Target, a DUF2958 domain-containing protein from Nitrososphaerota (possibly a single domain of it): MENIPKLYETEQTKAQDKIIYQKYEISAIGFYWLIAELDRKTNTAFGYANLHDDFNAEWGYISIEELLDNGAQLVQDWKPCKFNEAMNMIKENKA

Starting design, a 70-residue minibinder: EEELEEIYSVFRRAARLIKRKGDTKAYDEVLSLIEKMIEVSESDEEEFEEYFQAAANILRSAFLKKFRRQ

Predicted starting complex, target first:
Amino acid sequence: MENIPKLYETEQTKAQDKIIYQKYEISAIGFYWLIAELDRKTNTAFGYANLHDDFNAEWGYISIEELLDNGAQLVQDWKPCKFNEAMNMIKENKA
Amino acid sequence: EEELEEIYSVFRRAARLIKRKGDTKAYDEVLSLIEKMIEVSESDEEEFEEYFQAAANILRSAFLKKFRRQ
């Protein structure tokens, strides 16, 4: 099972080097979330959210339960990688 | 047409969550934007995208909580 860092455990790691362990998306509207930290007790994550707005995409706290309630789906077969690697893959798929 | 209905369904669901949290103004605005998207969905792609983006921006708080982390 993945050992996803708990909240604040990657605070000293630059954003570009944080490992992204999970991706959630609502593909119909182009929303996605890249998860770097997760508190499994509260199901609260810290991650990068892009809500169909590359310009305003940003890091913040995310309720996994609210994502699922709104129809987000966990991307299957996601392979953990650095944030900058994840962003490169996402940008290439937009070509 | 099925993709359009999925879009409207997602936005309505998110708007209801925001209303439950007490922001009835944001709820009303999103519902109004959905009606406008439906009105122009077959006739004006540029207006549709503008309404889509405006609704998504209002719904941002349903999907991301902003706290400072340096």

The site on the target combines a largely hydrophobic strand surface (including I26, F31, W33, A49, L51 and E58 to S63), loop residues (A28, I29, H52, D53, N56, G71) and a helix from E66 to N70. The binder meets it with helix 1, helix 3 and the C-terminal tail. All structures and effects on binding described here are computed predictions, not laboratory measurements. Each variant is made from, and compared with, the best design so far, called the working design.

F63T+K66H+R69K underperforms the starting design in silico. Binder F63 lies against target I26, F31, W33, L51 and N70, while K66 pairs with target E58 and R69 reaches target Y8, E37, F46 and Y61. The variant cannot be placed reliably on the target, so its contacts are unknown. Threonine may be too small for the hydrophobic patch, but no single mutation can be blamed.

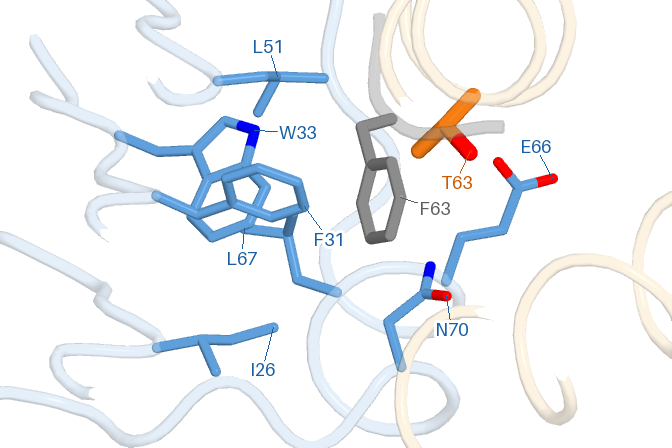
F63T beside target F31, W33, L51 and N70, with the old side chain gray, the new one orange and target residues blue. The close-ups each come from a single predicted structure, whose polar contacts are dashed; a bond that most other predictions lack is treated as absent in the text.

R60K leaves predicted binding about the same. Lysine keeps arginine's salt bridge to target E58, its hydrogen bond to the target N56 backbone and its contact with target L51, though packing against N56 and some contacts elsewhere lapse. Either long, positive side chain seems to serve. The working design retains R60.

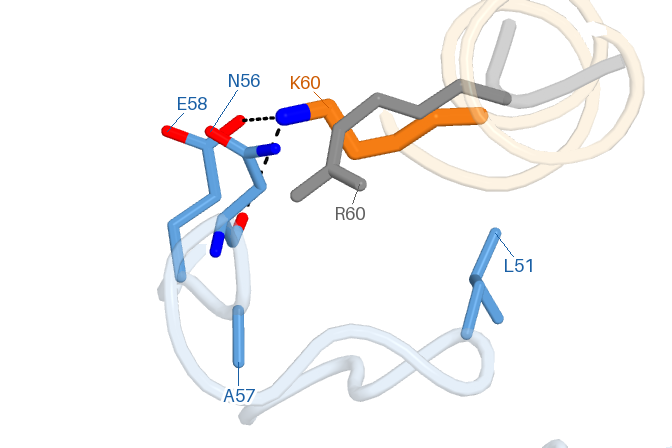
R60K with target L51, N56 and E58.

A56F is predicted to bind worse. Binder A56 rests on target F31 in the middle of helix 3's binding face, and with phenylalanine no dependable binding geometry emerges. A ring probably needs more room than this position offers, and the mutation is dropped.

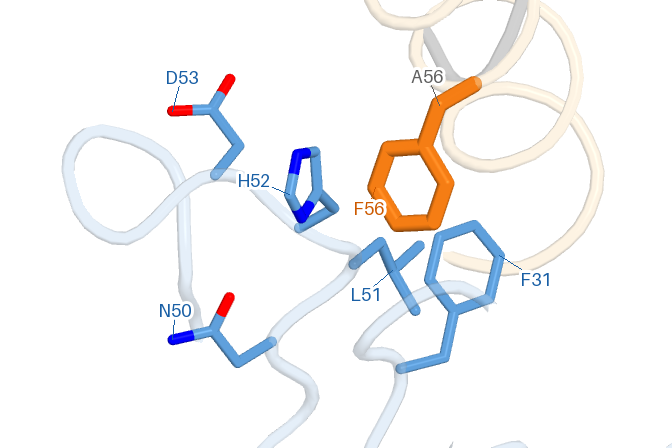
A56F laid onto the earlier design's pose, near target F31, L51 and H52.

L17Q outperforms the working design in silico and is carried forward. On helix 1, leucine leans on target N70, whereas glutamine only brushes target D69 and N70. No new bond accounts for the gain, but an amide plausibly suits this polar end of the target helix better than a hydrocarbon does.

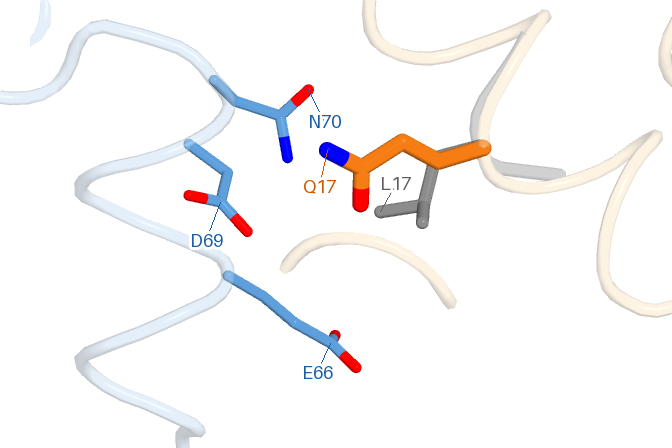
L17Q next to target E66, D69 and N70.

With V10A+A14V+E49K, the binder is predicted to bind better, and all three mutations are kept. In helix 1, the smaller A10 stays on target I29 but leaves I26, and V14 packs against target N70 where alanine made a backbone hydrogen bond. In helix 3, K49 gives up glutamate's hydrogen bond to target H52 and finds no lasting partner. Helix 1 seems to settle differently: binder I7 moves from target I29 to A28, R13 reaches target G71, and Q17 bonds to the target D69 backbone. The gain belongs to the set as a whole.

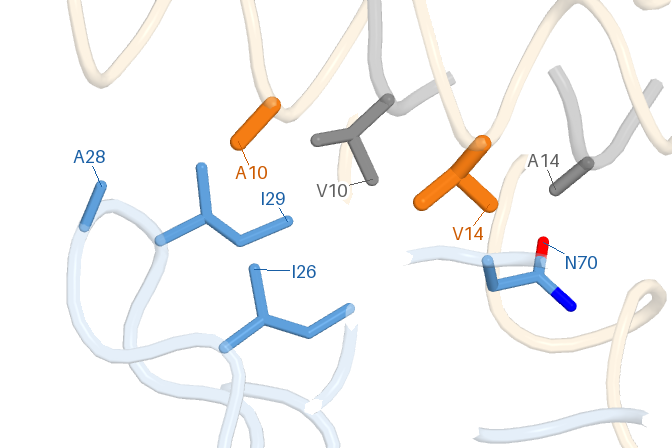
V10A and A14V with target I26, A28, I29 and N70.

R13N+F63M+K66H performs on a par with the working design in silico and is not adopted. Binder R13 hydrogen-bonds to the backbone of target L68 and D69, and asparagine bonds to that of N70 instead. M63 holds on to target W33 and L51 but loses F31, L67 and N70. Position 66 hardly reaches the target with either side chain. Methionine may preserve enough hydrophobic bulk, although gains and losses could be cancelling.

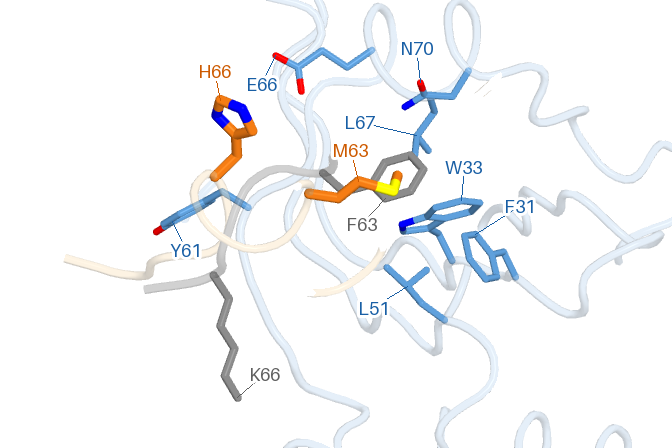
F63M and K66H near target W33, L51, Y61 and E66.

F52L underperforms in silico, so phenylalanine stays. Its ring on helix 3 spans target I29 and H52, which sit on separate loops, while leucine touches only H52. Hydrophobicity alone is apparently not enough without the reach to cover I29.

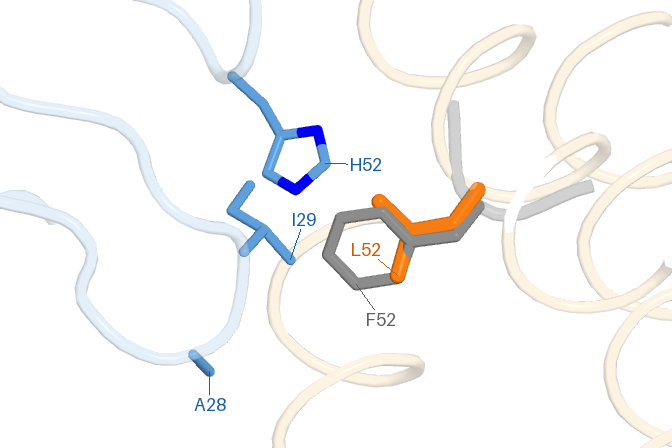
F52L with target A28, I29 and H52.

For Q53Y, the prediction is worse binding. Binder Q53 hydrogen-bonds to both the backbone and the side chain of target H52. Tyrosine abandons these to pack against and bond with target D53. The exchange suggests that glutamine's amide, which can both donate and accept, fits this loop better, and Q53 is retained.

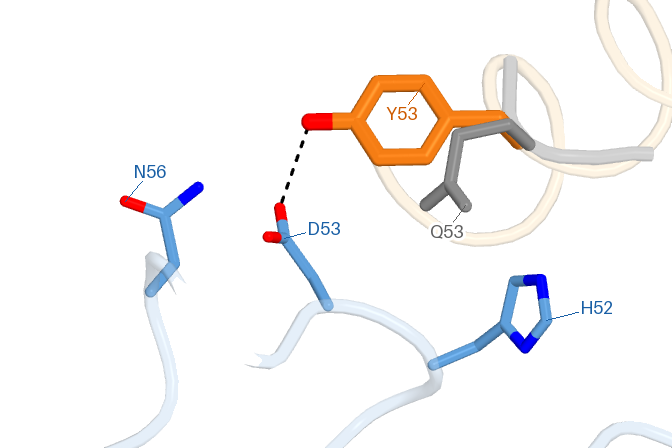
Q53Y beside target H52, D53 and N56.

R69V is also predicted to bind worse and is set aside. From the binder's tail, arginine packs against target Y8 and F46, forms a salt bridge with E37 and hydrogen-bonds to Y61. Valine makes no persistent contact, presumably lacking the length and charge for this aromatic and acidic patch.

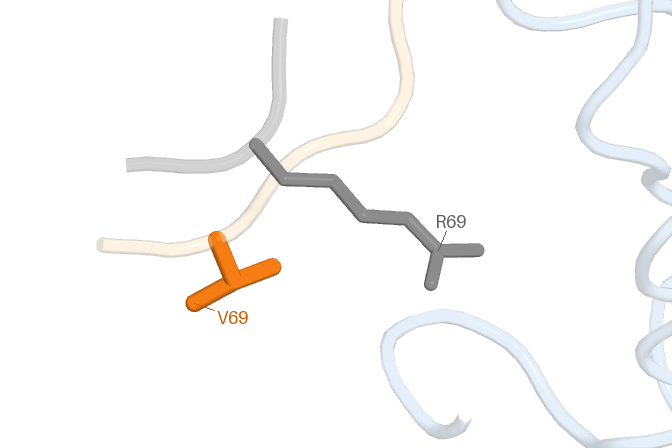
R69V with the old binder laid onto the new pose and no target residue close enough to be drawn.

L64Y makes no appreciable difference in silico, and leucine remains. In the starting design, binder L64 covered target A49, E58, G60 and I62, but in the working design it has no stable contact. Tyrosine finds none either, which probably explains the indifference.

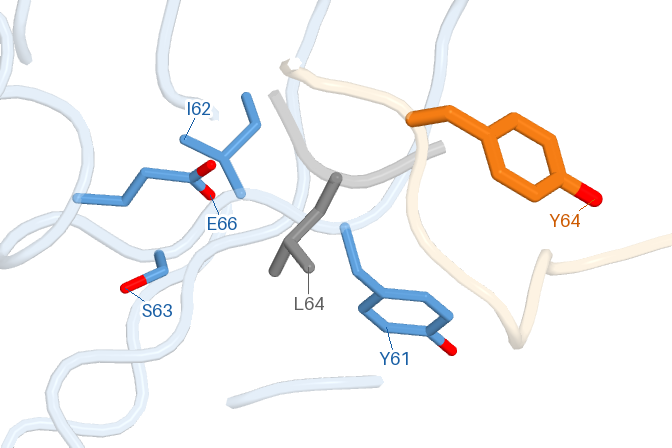
L64Y near target Y61, I62, S63 and E66.

I7V+A62K+K65R is predicted to bind about as well as the working design and is not kept. Valine touches target A28 just as isoleucine does. On helix 3, position 62 only grazes target E66 before and after, and R65 skims target G60 and Y61 where lysine had no regular partner. The added positive charge yields no salt bridge.

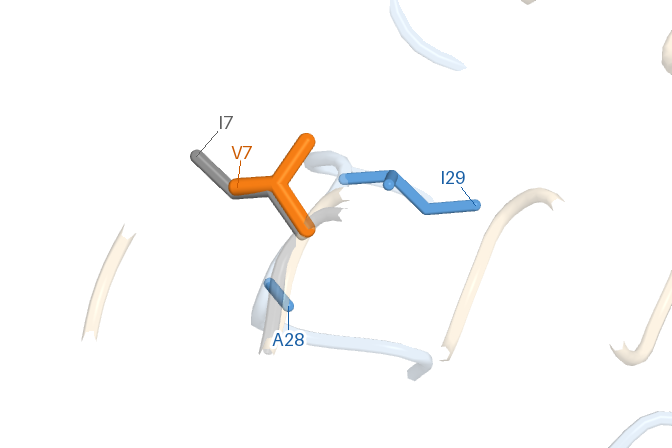
I7V beside target A28 and I29.

R13E+A56E+R69H underperforms by a wide margin in silico and is discarded. Binder E13 and H69 lose the arginines' hold on the target, and E56 trades packing on target F31 for a hydrogen bond to H52. Helix 1 also loses its contacts at I7, A10 and V14, while binder R60 gains bonds to the backbone of target L51 and H52. Glutamate cannot donate hydrogen bonds to backbone carbonyls as R13 does, and target D69 may repel it, but the damage cannot be divided among the mutations.

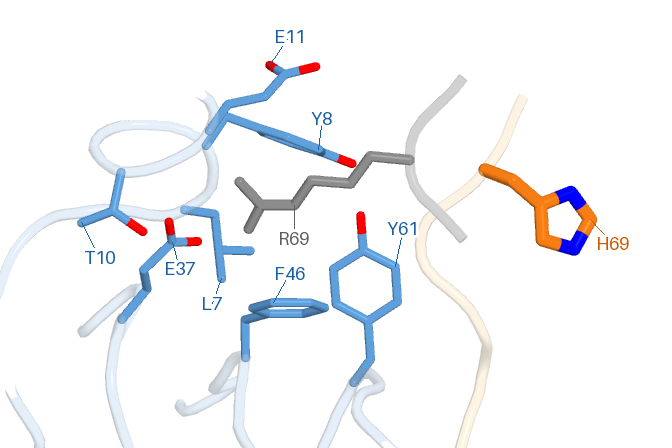
R69H with target Y8, E37, F46 and Y61.

R68M is predicted to bind far better and joins the working design. Arginine at this tail position has no consistent contact, whereas methionine lies across target A49, G60 and I62, the patch that binder L64 covered at the start. A flexible, uncharged chain likely fits this nonpolar surface, with glycine leaving it room. The neighbours rearrange too: binder R69 forms a backbone-to-backbone hydrogen bond with target Y61, Q70 bonds to target E58, and F67 shifts from target Y61 to E66. Methionine thus appears to anchor the tail, outweighing losses such as binder Q17's bond to target D69.

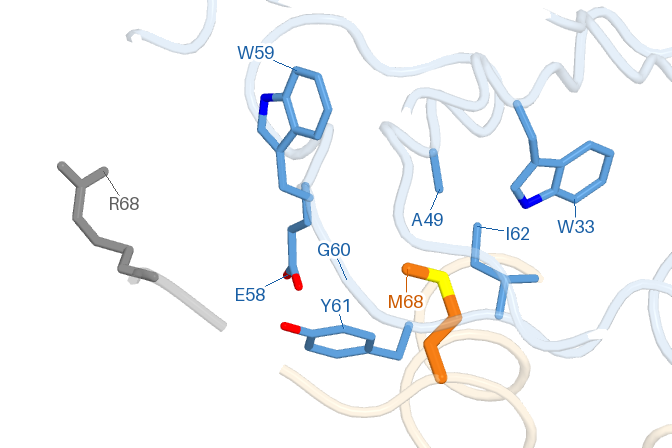
R68M with the old binder laid onto the new pose, among target A49, G60, Y61 and I62.

In silico, R13H+F67Y+M68R underperforms, and the working design stands. Binder H13 keeps a hydrogen bond to the target D69 backbone but loses L68 and G71. Y67 rests on target Y61 rather than E66, and the restored R68 leaves the nonpolar patch. The tail's bonds to target Y61 and E58 disappear, consistent with losing the methionine anchor, though the other mutations may contribute.

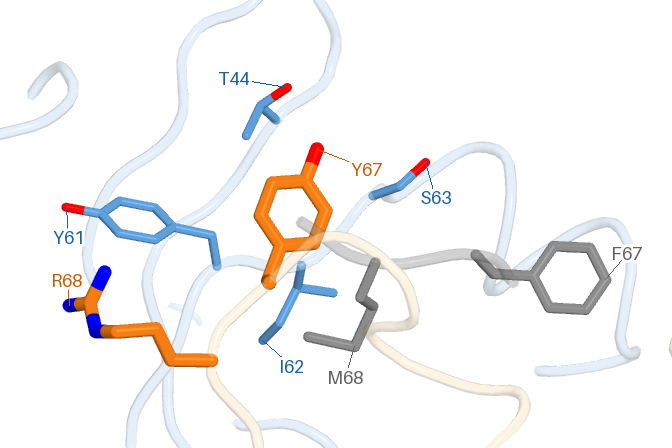
F67Y and M68R with the old binder laid onto the new pose, near target Y61, I62 and S63.

R13H alone is predicted to bind far worse, so arginine is retained. Histidine again keeps target D69 and N70 while losing L68 and G71. Far along the binder, M68 slips off target A49 and I62, and F67 off target E66. Arginine's reach over the end of the target helix may steady the whole pose. The contacts do not explain why asparagine was tolerated earlier, or why histidine costs less in the triple variant, so the effect seems to depend on the other residues present.

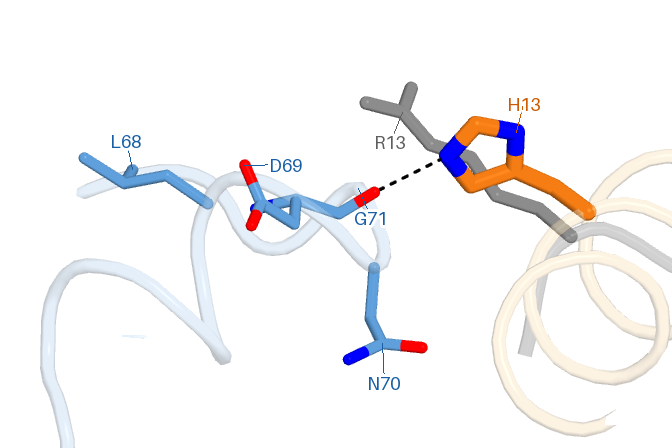
R13H with target L68, D69, N70 and G71.

F63Y leaves the prediction essentially unchanged and is not taken up. Tyrosine preserves the packing on target W33, L51 and N70 and adds a hydrogen bond to W33. Meanwhile binder M68 gains contact with target E58 and Q70 loses its bond there. The new hydrogen bond may only repay the cost of taking the hydroxyl out of water.

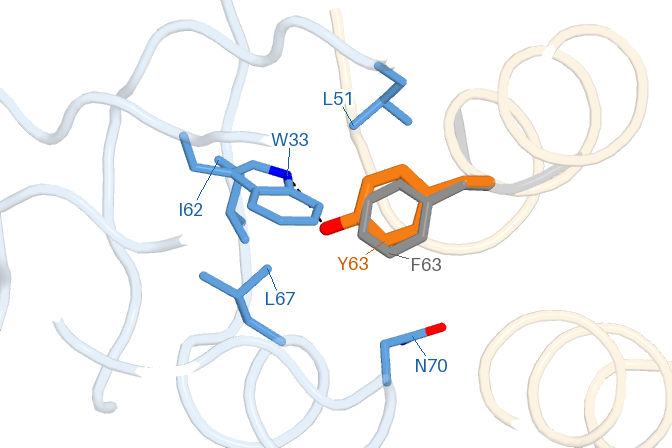
F63Y with target W33, L51 and N70.

The best design overall carries V10A+A14V+L17Q+E49K+R68M. It is predicted to bind far better than the starting design, and its modelled interface is confident.

Final sequence: EEELEEIYSAFRRVARQIKRKGDTKAYDEVLSLIEKMIEVSESDEEEFKEYFQAAANILRSAFLKKFMRQ

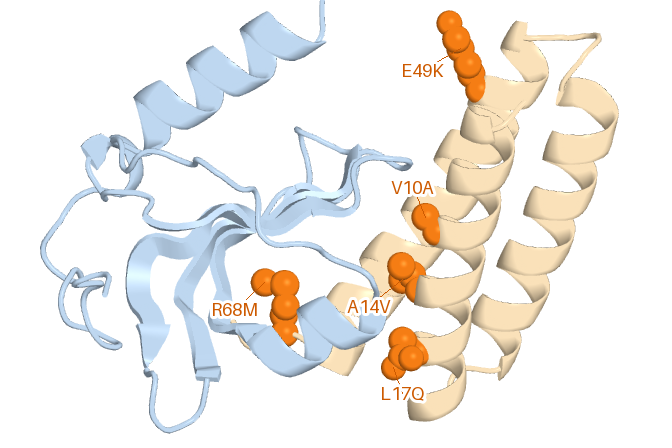
The final complex, with the target pale blue, the binder pale orange and side chains that differ from the start as orange spheres.

For this target, the predictions favor a binder that covers the hydrophobic strand surface and hydrogen-bonds around its rim. In the tail, they favor methionine at binder position 68 on target A49, G60 and I62, and arginine over valine at 69, which ends up against target Y61. On helix 3, they favor an aromatic ring at 52 spanning target I29 and H52, glutamine at 53 for target H52, and a small residue at 56 against target F31. Position 60 takes arginine or lysine, and 63 a large hydrophobic side chain on target W33 and L51, with phenylalanine and tyrosine about equal. On helix 1, they favor arginine at 13 and glutamine at 17 near target D69 and N70, with A10 and V14 supported only together with K49.

The predictions argue against histidine at binder position 13, leucine at 52, tyrosine at 53, a bulky ring at 56 and arginine at 68. The mutations tried at the lightly engaged positions 7, 62, 64 and 65 bring no predicted benefit.